Substitutions in a minibinder against cobalt-precorrin-5A hydrolase

The target is cobalt-precorrin-5A hydrolase from Pseudomonas.

Target sequence: MNEVRDRPLWVVGLGCQRGCSALELRLLMEDGLRECRLELADVAAIASIDDKSDEEGLLELGRGLGLTIGFFSARELATYESQLSHRSDIAFERTGCYGVAESAALAMATRLTGSPATLAIPRRKSPHATFALATAI

Starting binder: GIRTQFALDLKEEEFSKLVKDVIKDFRALKEKYPKESMTIRVFLFDEKHAQKLADAIKKELGKDAELYRIPGSGLFIFEVEVNQ

Modelled complex:
Amino acid sequence: MNEVRDRPLWVVGLGCQRGCSALELRLLMEDGLRECRLELADVAAIASIDDKSDEEGLLELGRGLGLTIGFFSARELATYESQLSHRSDIAFERTGCYGVAESAALAMATRLTGSPATLAIPRRKSPHATFALATAI
Amino acid sequence: GIRTQFALDLKEEEFSKLVKDVIKDFRALKEKYPKESMTIRVFLFDEKHAQKLADAIKKELGKDAELYRIPGSGLFIFEVEVNQ
Repeated sequence: MNEVRDRPLWVVGLGCQRGCSALELRLLMEDGLRECRLELADVAAIASIDDKSDEEGLLELGRGLGLTIGFFSARELATYESQLSHRSDIAFERTGCYGVAESAALAMATRLTGSPATLAIPRRKSPHATFALATAI
Repeated sequence: GIRTQFALDLKEEEFSKLVKDVIKDFRALKEKYPKESMTIRVFLFDEKHAQKLADAIKKELGKDAELYRIPGSGLFIFEVEVNQ
């Protein structure tokens, strides 16, 4: 019988503009994870808004990392609005969600565990993408 | 690299197939990427399934898997390194 150790869950949320490259997304993710001394291998899943479910850069990132990408509707993400560190009117106009990266990370961590989630790293930006990190303990 | 899948809420027939698929994936990854660090990761809701998967990997492949629990949830993680 194998020993079972406790482990925190780390979920990355990503938002991106149309046509954002997988390389930009990966670099943003690596930079953000470094703030918590985390590596790509520590990440359990990636999440985003379902409007971006056909973005090749995001899909390529998930395939390249071997990570599942969870997609959520703007309505599902709206339930996390009160937990956002920043509200973007531009993001809301484009997607119906004020903070895709933060909301998606929270939503996916909640989906995976059935428990409340919290932001470990609030929104970070690159020229065409956003990143956030969530956990559920 | 890491190969992650979610095997949540499986019936016994589906779990039996999962075990065979993980063994098949292990062998394929070892052949295709013999010198890279490769991890197979499976998320499961059932600790007994996680233990049975670890037992099968030990029996069929001679590898010791790591098992983890996410505190406050019913979620378990199975991990095995393909190329130690």

All structures and binding changes here are computed predictions, not lab measurements.

The first candidate changes the binder's phenylalanine 6 to glutamine and phenylalanine 78 to leucine. Engineered into the starting design, our parent, these substitutions loosen predicted binding sharply. Phe6 rests against the target's Thr68 and Leu112, while Phe78 has no consistent contact. The candidate cannot be placed reliably on the target. Polar glutamine may suit that greasy patch poorly, though a smaller residue at 78 could also disturb the binder's fold.

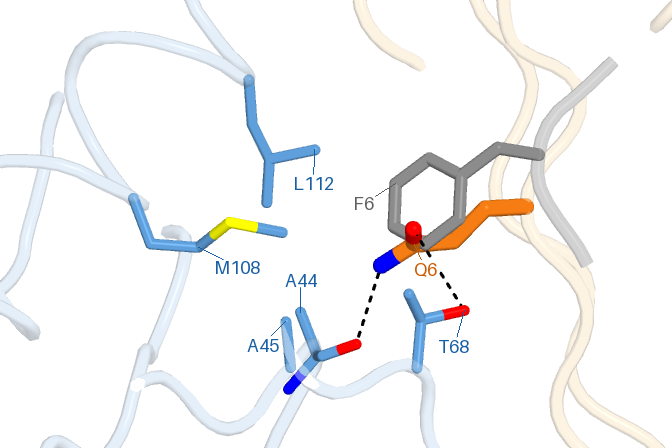
Phenylalanine 6 to glutamine near target Thr68, Met108 and Leu112, with the old side chain gray, the new one orange and target residues blue. Here and below, any dashes link polar atoms that lie close in one sampled model; the text goes by what most predictions agree on, which may be fewer bonds.

Following glutamate 66 to aspartate and arginine 69 to aspartate, the target is expected to be bound far worse than by the parent. Glu66 only grazes the target's Arg5, but Arg69 lies against target Val4, pairs its backbone with Arg5 and Arg7, and forms a salt bridge with Asp6. No dependable pose emerges. Aspartate at 69 would face a like charge, which plausibly does most of the harm.

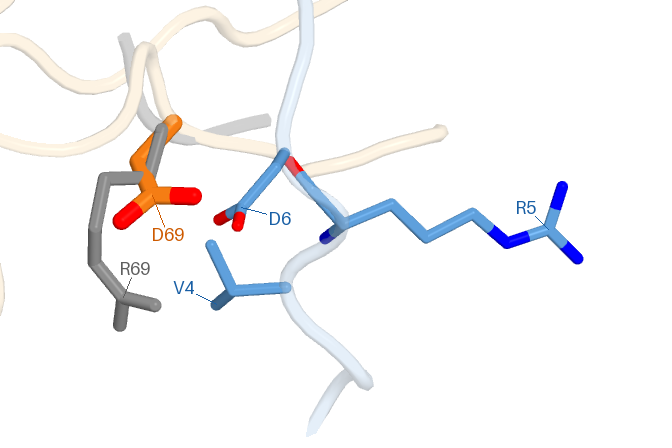
Arginine 69 to aspartate, laid onto the parent's pose beside target Val4, Arg5 and Asp6.

Swapped into the parent, aspartate 55 to alanine and glutamate 79 to aspartate severely impair modelled binding. Asp55 hardly reaches the target's Asn2, whereas Glu79 makes a salt bridge with target Arg7. Aspartate keeps the charge but is one carbon shorter, so reach may matter here. With the new pose uncertain, that remains an inference.

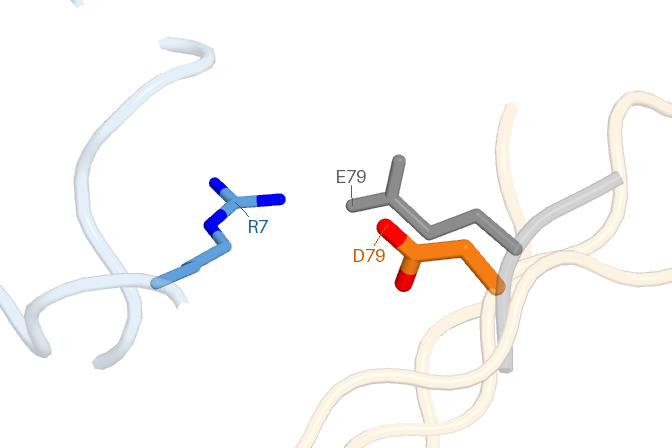
Glutamate 79 to aspartate beside target Arg7.

The candidate with tyrosine 68 to phenylalanine and arginine 69 to methionine is predicted to bind less strongly. Tyr68 lies along the target's Arg5 and Arg7, and phenylalanine keeps its ring without the hydroxyl. Methionine could still cover target Val4 but has no charge to offer Asp6. The pose is again unreliable, and either lost polar group could be responsible.

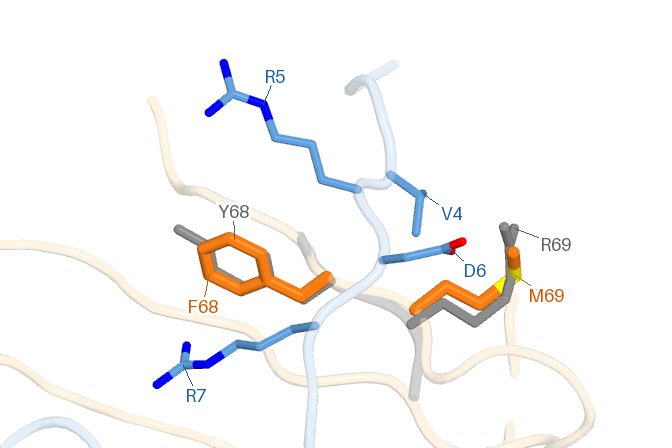
Arginine 69 to methionine and tyrosine 68 to phenylalanine, laid onto the parent's pose by target Val4 through Arg7.

Changing isoleucine 70 to tyrosine and leucine 75 to valine gives reduced binding in the prediction. In the parent, Ile70 touches the target's Leu9 and Leu75 touches its Leu112, both simple hydrophobic contacts. The candidate finds no convincing placement. Tyrosine may be too bulky for the first spot, or valine too short for the second.

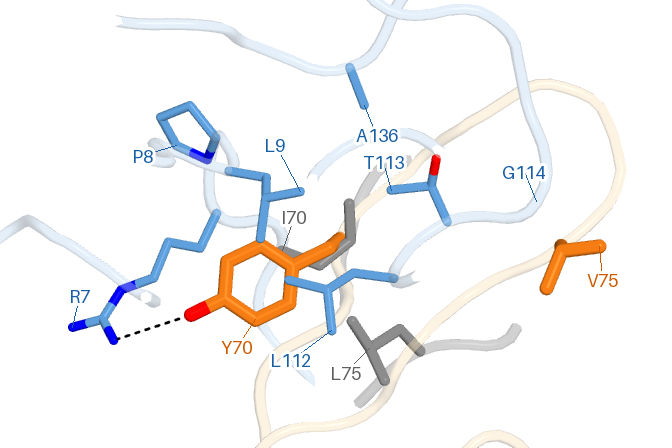
Isoleucine 70 to tyrosine and leucine 75 to valine near target Leu9, Leu112 and Thr113.

Built into the parent, glutamate 66 to glutamine and leucine 67 to isoleucine loosen predicted binding. Leu67 sits against the target's Asn2 and Val4 and shares a backbone hydrogen bond with its Arg5. Isoleucine branches closer to the backbone and may fit less well, while glutamine removes a negative charge near Arg5. The model offers no trustworthy pose to decide between these.

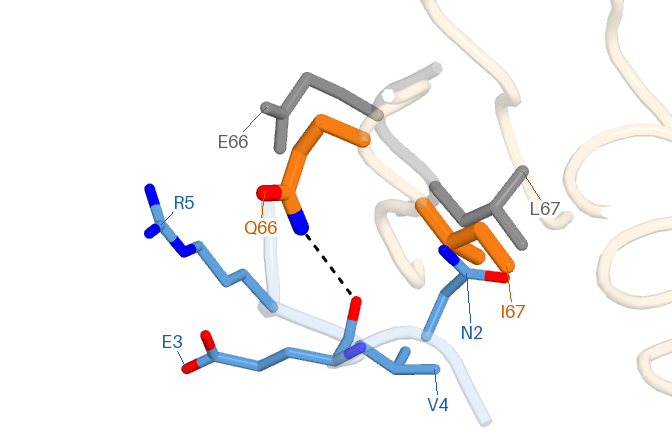
Leucine 67 to isoleucine and glutamate 66 to glutamine beside target Asn2 through Arg5.

After arginine 27 to asparagine and isoleucine 77 to glutamine, the target is expected to be bound about as well as by the parent. Position 27, on the binder's first helix, has no lasting target contact with either residue, and Gln77 brushes the target's Arg7 as lightly as Ile77 does. Little changes at the interface, and neither substitution is kept.

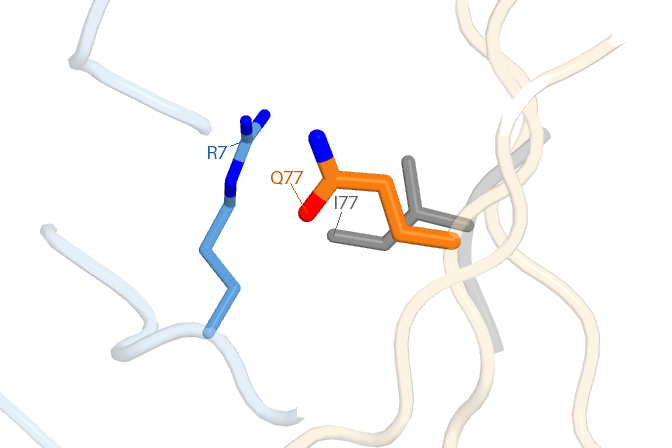
Isoleucine 77 to glutamine beside target Arg7.

Introduced together, isoleucine 70 to threonine and glutamate 79 to lysine greatly impair computed binding. Threonine offers the target's Leu9 less hydrophobic surface, and lysine puts a positive charge where Glu79 pairs with target Arg7. No clear pose results. Both the shorter acid and the reversed charge at 79 have now accompanied large losses, which suggests that this salt bridge matters.

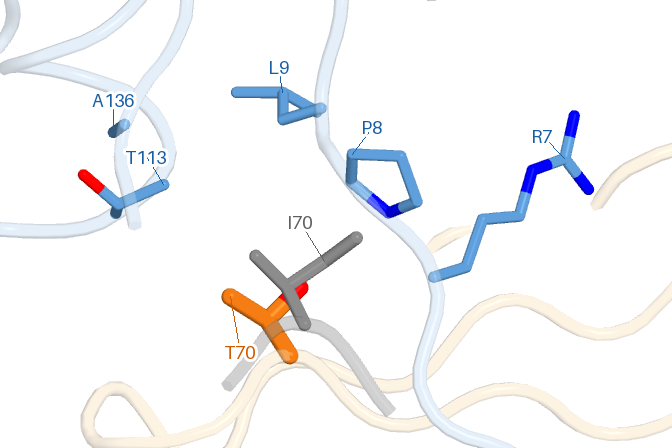
Isoleucine 70 to threonine, laid onto the parent's pose near target Arg7, Leu9 and Thr113.

The candidate carrying arginine 69 to proline and proline 71 to arginine probably binds far less strongly, according to the model. Proline lacks the amide hydrogen needed for strand pairing, and it cannot replace Arg69's salt bridge to the target's Asp6. Pro71 also rests on Asp6. An arginine there might in principle supply the missing charge, but the complex remains poorly defined.

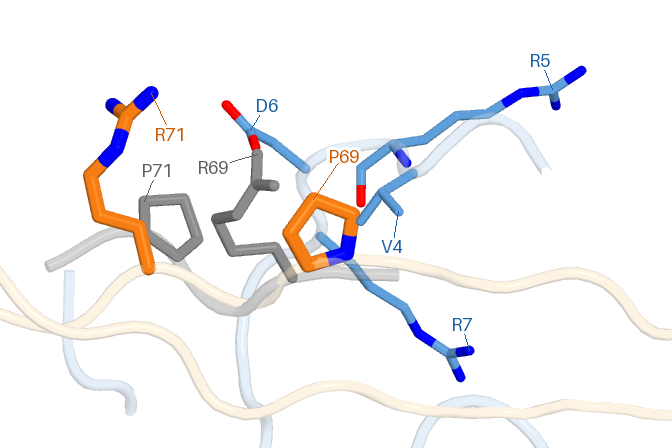
Arginine 69 to proline and proline 71 to arginine, laid onto the parent's pose along target Val4 through Arg7.

With leucine 67 to valine and leucine 75 to phenylalanine, the candidate shows much reduced predicted binding. Valine shortens the side chain that meets the target's Asn2 and Val4, and phenylalanine enlarges the one that meets its Leu112. Both are hydrophobic, yet no reliable pose is found, so shape seems to count at one or both positions.

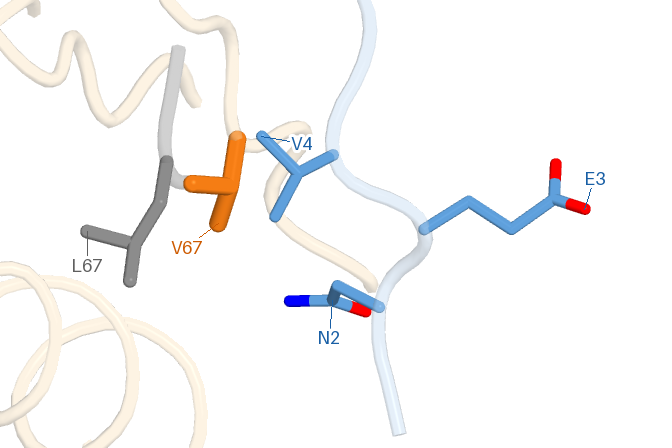
Leucine 67 to valine beside target Asn2, Glu3 and Val4.

Engineered into the parent, isoleucine 2 to leucine and arginine 41 to isoleucine loosen modelled binding a great deal. Ile2 touches the target's Ala41. The binder's Arg41 hydrogen bonds to the backbone of target Ala41 and Val43, despite lying near the like-charged Arg7. An isoleucine side chain cannot make those bonds, and their loss may outweigh any relief from repulsion, although the candidate's pose is too uncertain to tell.

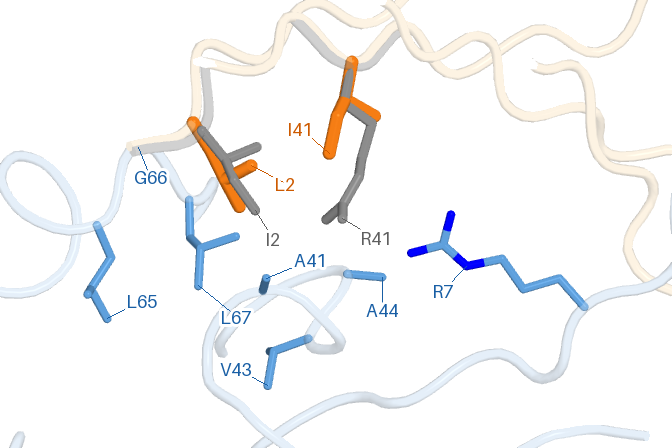
Isoleucine 2 to leucine and arginine 41 to isoleucine, laid onto the parent's pose near target Arg7, Ala41 and Val43.

Following leucine 67 to tryptophan and phenylalanine 76 to isoleucine, the target is predicted to be bound much worse than by the parent. Leu67 and Phe76 both contact the target's Val4. Making one much larger and the other smaller leaves no credible pose, perhaps because the pair no longer fits around that valine.

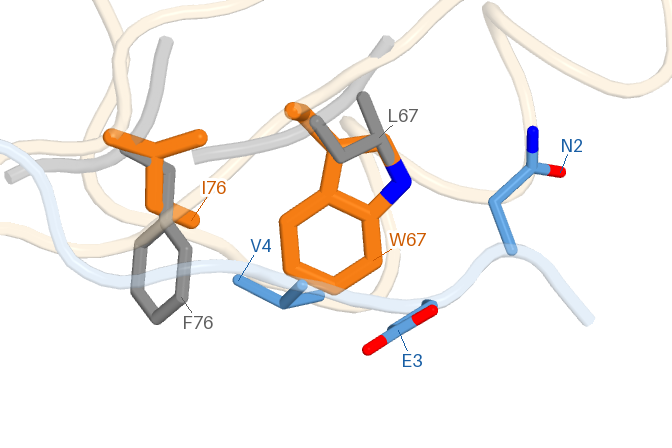
Leucine 67 to tryptophan and phenylalanine 76 to isoleucine, laid onto the parent's pose by target Asn2, Glu3 and Val4.

Swapped into the parent, isoleucine 2 to methionine and phenylalanine 43 to leucine greatly boost predicted binding. Met2 only skims the target's Ala41, Leu65 and Gly66. Position 43 trades Phe43's contact with target Ala44 for a Leu43 contact with Leu112. The binder's Phe45 now reaches Leu112 too, and its Phe6 gains target Met108. At the target's Asn2, a hydrogen bond from Gln51 appears and one from Ala65 goes. Closer hydrophobic packing on the Leu112 helix is a likely explanation, though neither substitution is tested alone. This candidate becomes the parent.

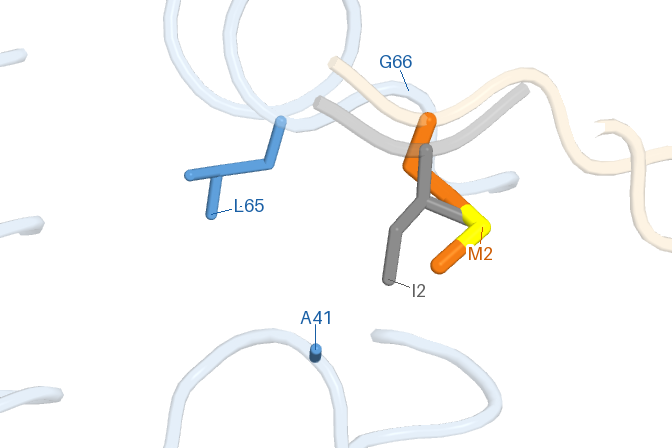
Isoleucine 2 to methionine near target Ala41, Leu65 and Gly66.

The candidate with phenylalanine 6 to isoleucine and phenylalanine 45 to arginine is predicted to bind more strongly than this new parent. Ile6 keeps the target's Thr68 and Leu112 but gives up Met108. Where Phe45 leans on Leu112, Arg45 hydrogen bonds to the backbone of target Arg111 and Leu112, at the end of a helix, where free carbonyls generally suit a positive donor. The binder's Leu8 also gains Leu112, and its Leu75 gains target Leu9 and Thr113. These additions apparently outweigh lost hydrogen bonds from Gln51 and Asp55 to target Asn2. Both substitutions carry forward into the parent.

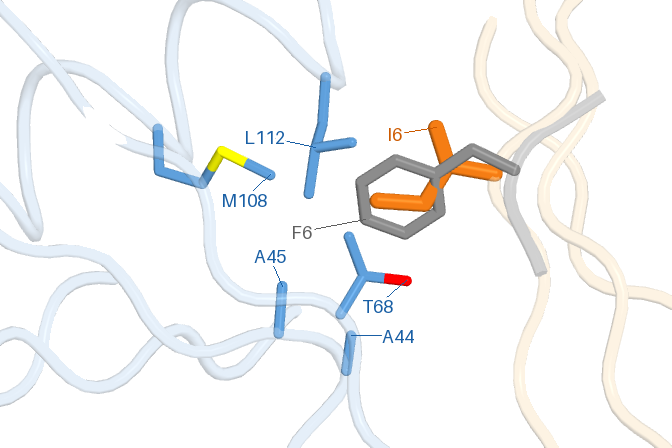
Phenylalanine 6 to isoleucine near target Thr68, Met108 and Leu112.

Changing isoleucine 6 to lysine and serine 73 to alanine gives greatly reduced binding in the model. Ile6 covers the target's Thr68 and Leu112, and Ser73 touches its Thr113. The candidate has no well-defined pose. Like glutamine earlier, lysine brings a polar tip to a patch that seems to prefer hydrocarbon, though losing the serine hydroxyl may contribute.

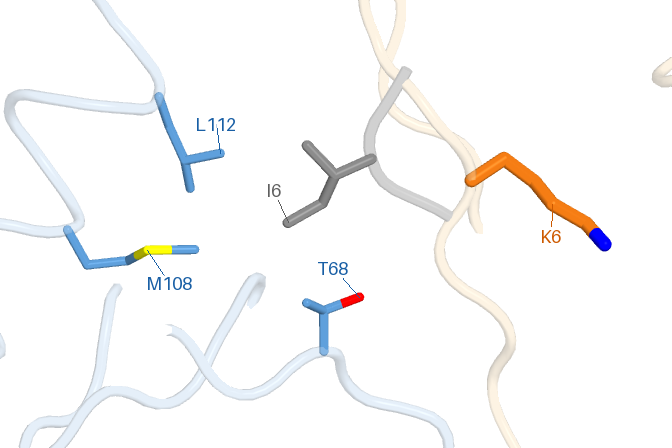
Isoleucine 6 to lysine near target Thr68, Met108 and Leu112.

Placed in the parent, leucine 67 to histidine and glycine 74 to tyrosine loosen predicted binding drastically. Histidine sets a polar ring where Leu67 meets the target's Asn2 and Val4. Gly74 just grazes target Thr113, from a loop that may need glycine's flexibility and small size. The pose is unreliable, as it is for the isoleucine, valine and tryptophan candidates, hinting that position 67 favors leucine's particular shape.

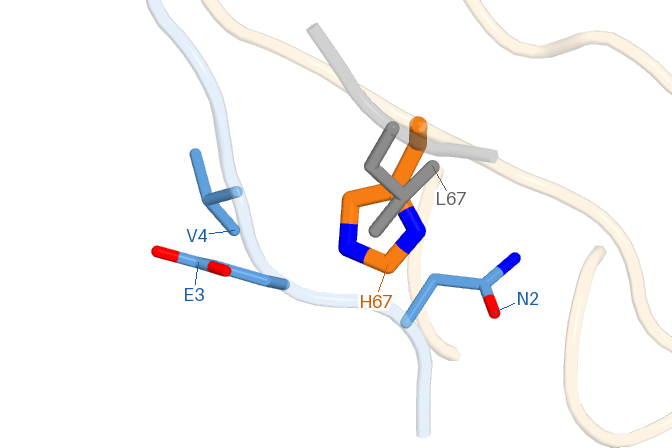
Leucine 67 to histidine beside target Asn2, Glu3 and Val4.

After leucine 43 to lysine and tyrosine 68 to phenylalanine, the target is expected to be bound far worse than by the parent. Lys43 leaves the target's Leu112 and hydrogen bonds to the backbone of its Val43. Phe68 still lies on target Arg5 and Arg7, but lacks the hydrogen bond that Tyr68 makes to Arg5 in this parent. The whole binder shifts, with Thr4 losing its bonds to target Gly66 and Ile6 leaving Thr68. New contacts, including a salt bridge from binder Arg41 to target Asp42, evidently do not compensate.

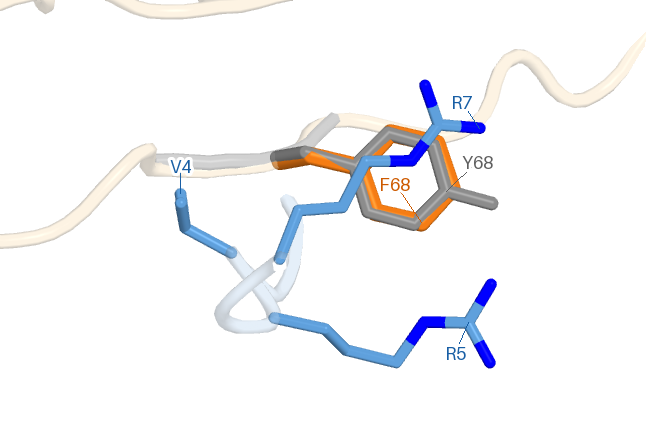
Tyrosine 68 to phenylalanine beside target Val4, Arg5 and Arg7, with the parent laid onto the new pose.

Swapped into the parent, isoleucine 6 to alanine and alanine 54 to lysine badly impair computed binding. Ala6 keeps no regular contact with the target, presumably being too short to reach Thr68 and Leu112. Ala54 lightly touches the target's Asn2, but Lys54 does not, and the binder's Gln51 and Leu67 lose their contacts with Asn2 as well. Two separate patches suffer, so the loss cannot be assigned to one substitution.

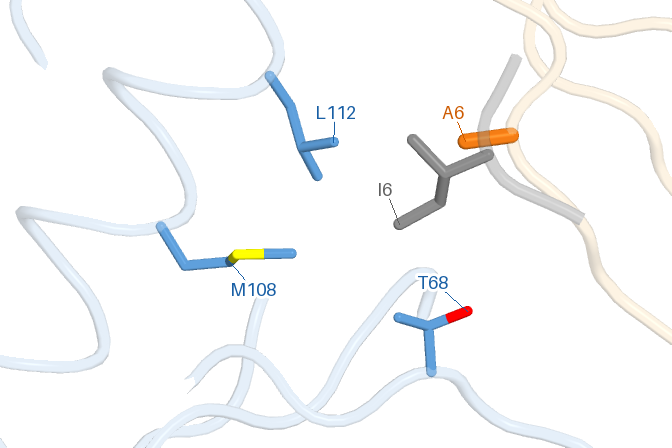
Isoleucine 6 to alanine near target Thr68, Met108 and Leu112.

The best design overall carries isoleucine 2 to methionine, phenylalanine 6 to isoleucine, phenylalanine 43 to leucine and phenylalanine 45 to arginine. It is predicted to bind far better than the start, with a confidently modelled interface.

Final binder: GMRTQIALDLKEEEFSKLVKDVIKDFRALKEKYPKESMTIRVLLRDEKHAQKLADAIKKELGKDAELYRIPGSGLFIFEVEVNQ

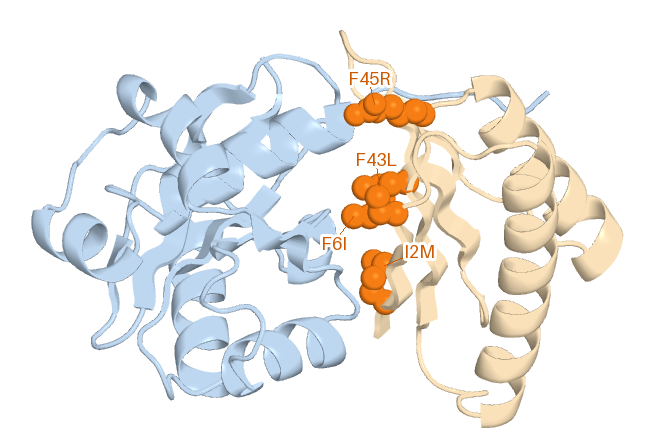
The final complex, with the target pale blue, the binder pale orange and side chains that differ from the start as orange spheres.

Since every candidate changes a pair of residues, preferences at single positions are inferences. The predictions favor a binder strand that pairs with the target's N-terminal segment through the backbone of positions 67 and 69. Along it they favor Leu67 against target Val4, helped by Phe76, then Tyr68 over target Arg5 and Arg7, and Arg69 opposite target Asp6. Full-length acids, Glu66 and Glu79, meet the target's Arg5 and Arg7 respectively.

Around the target's Leu112, the predictions favor medium-sized aliphatic side chains, namely Ile6, Leu8, Leu43 and Leu75, with Ile70 and Leu75 covering target Leu9. At the edges they favor hydrogen bonds to exposed target backbone: Arg45 to Arg111 and Leu112, Arg41 to Ala41 and Val43, and Thr4 to Gly66.

They disfavor polar or tiny residues at binder position 6, lysine at 43, loss of the positive charge at 69 or the hydroxyl at 68, and a shortened or reversed charge at 79. Even conservative replacements at 67, 70 and 75 accompany predicted losses, so the safer choice there is to preserve shape as well as hydrophobicity.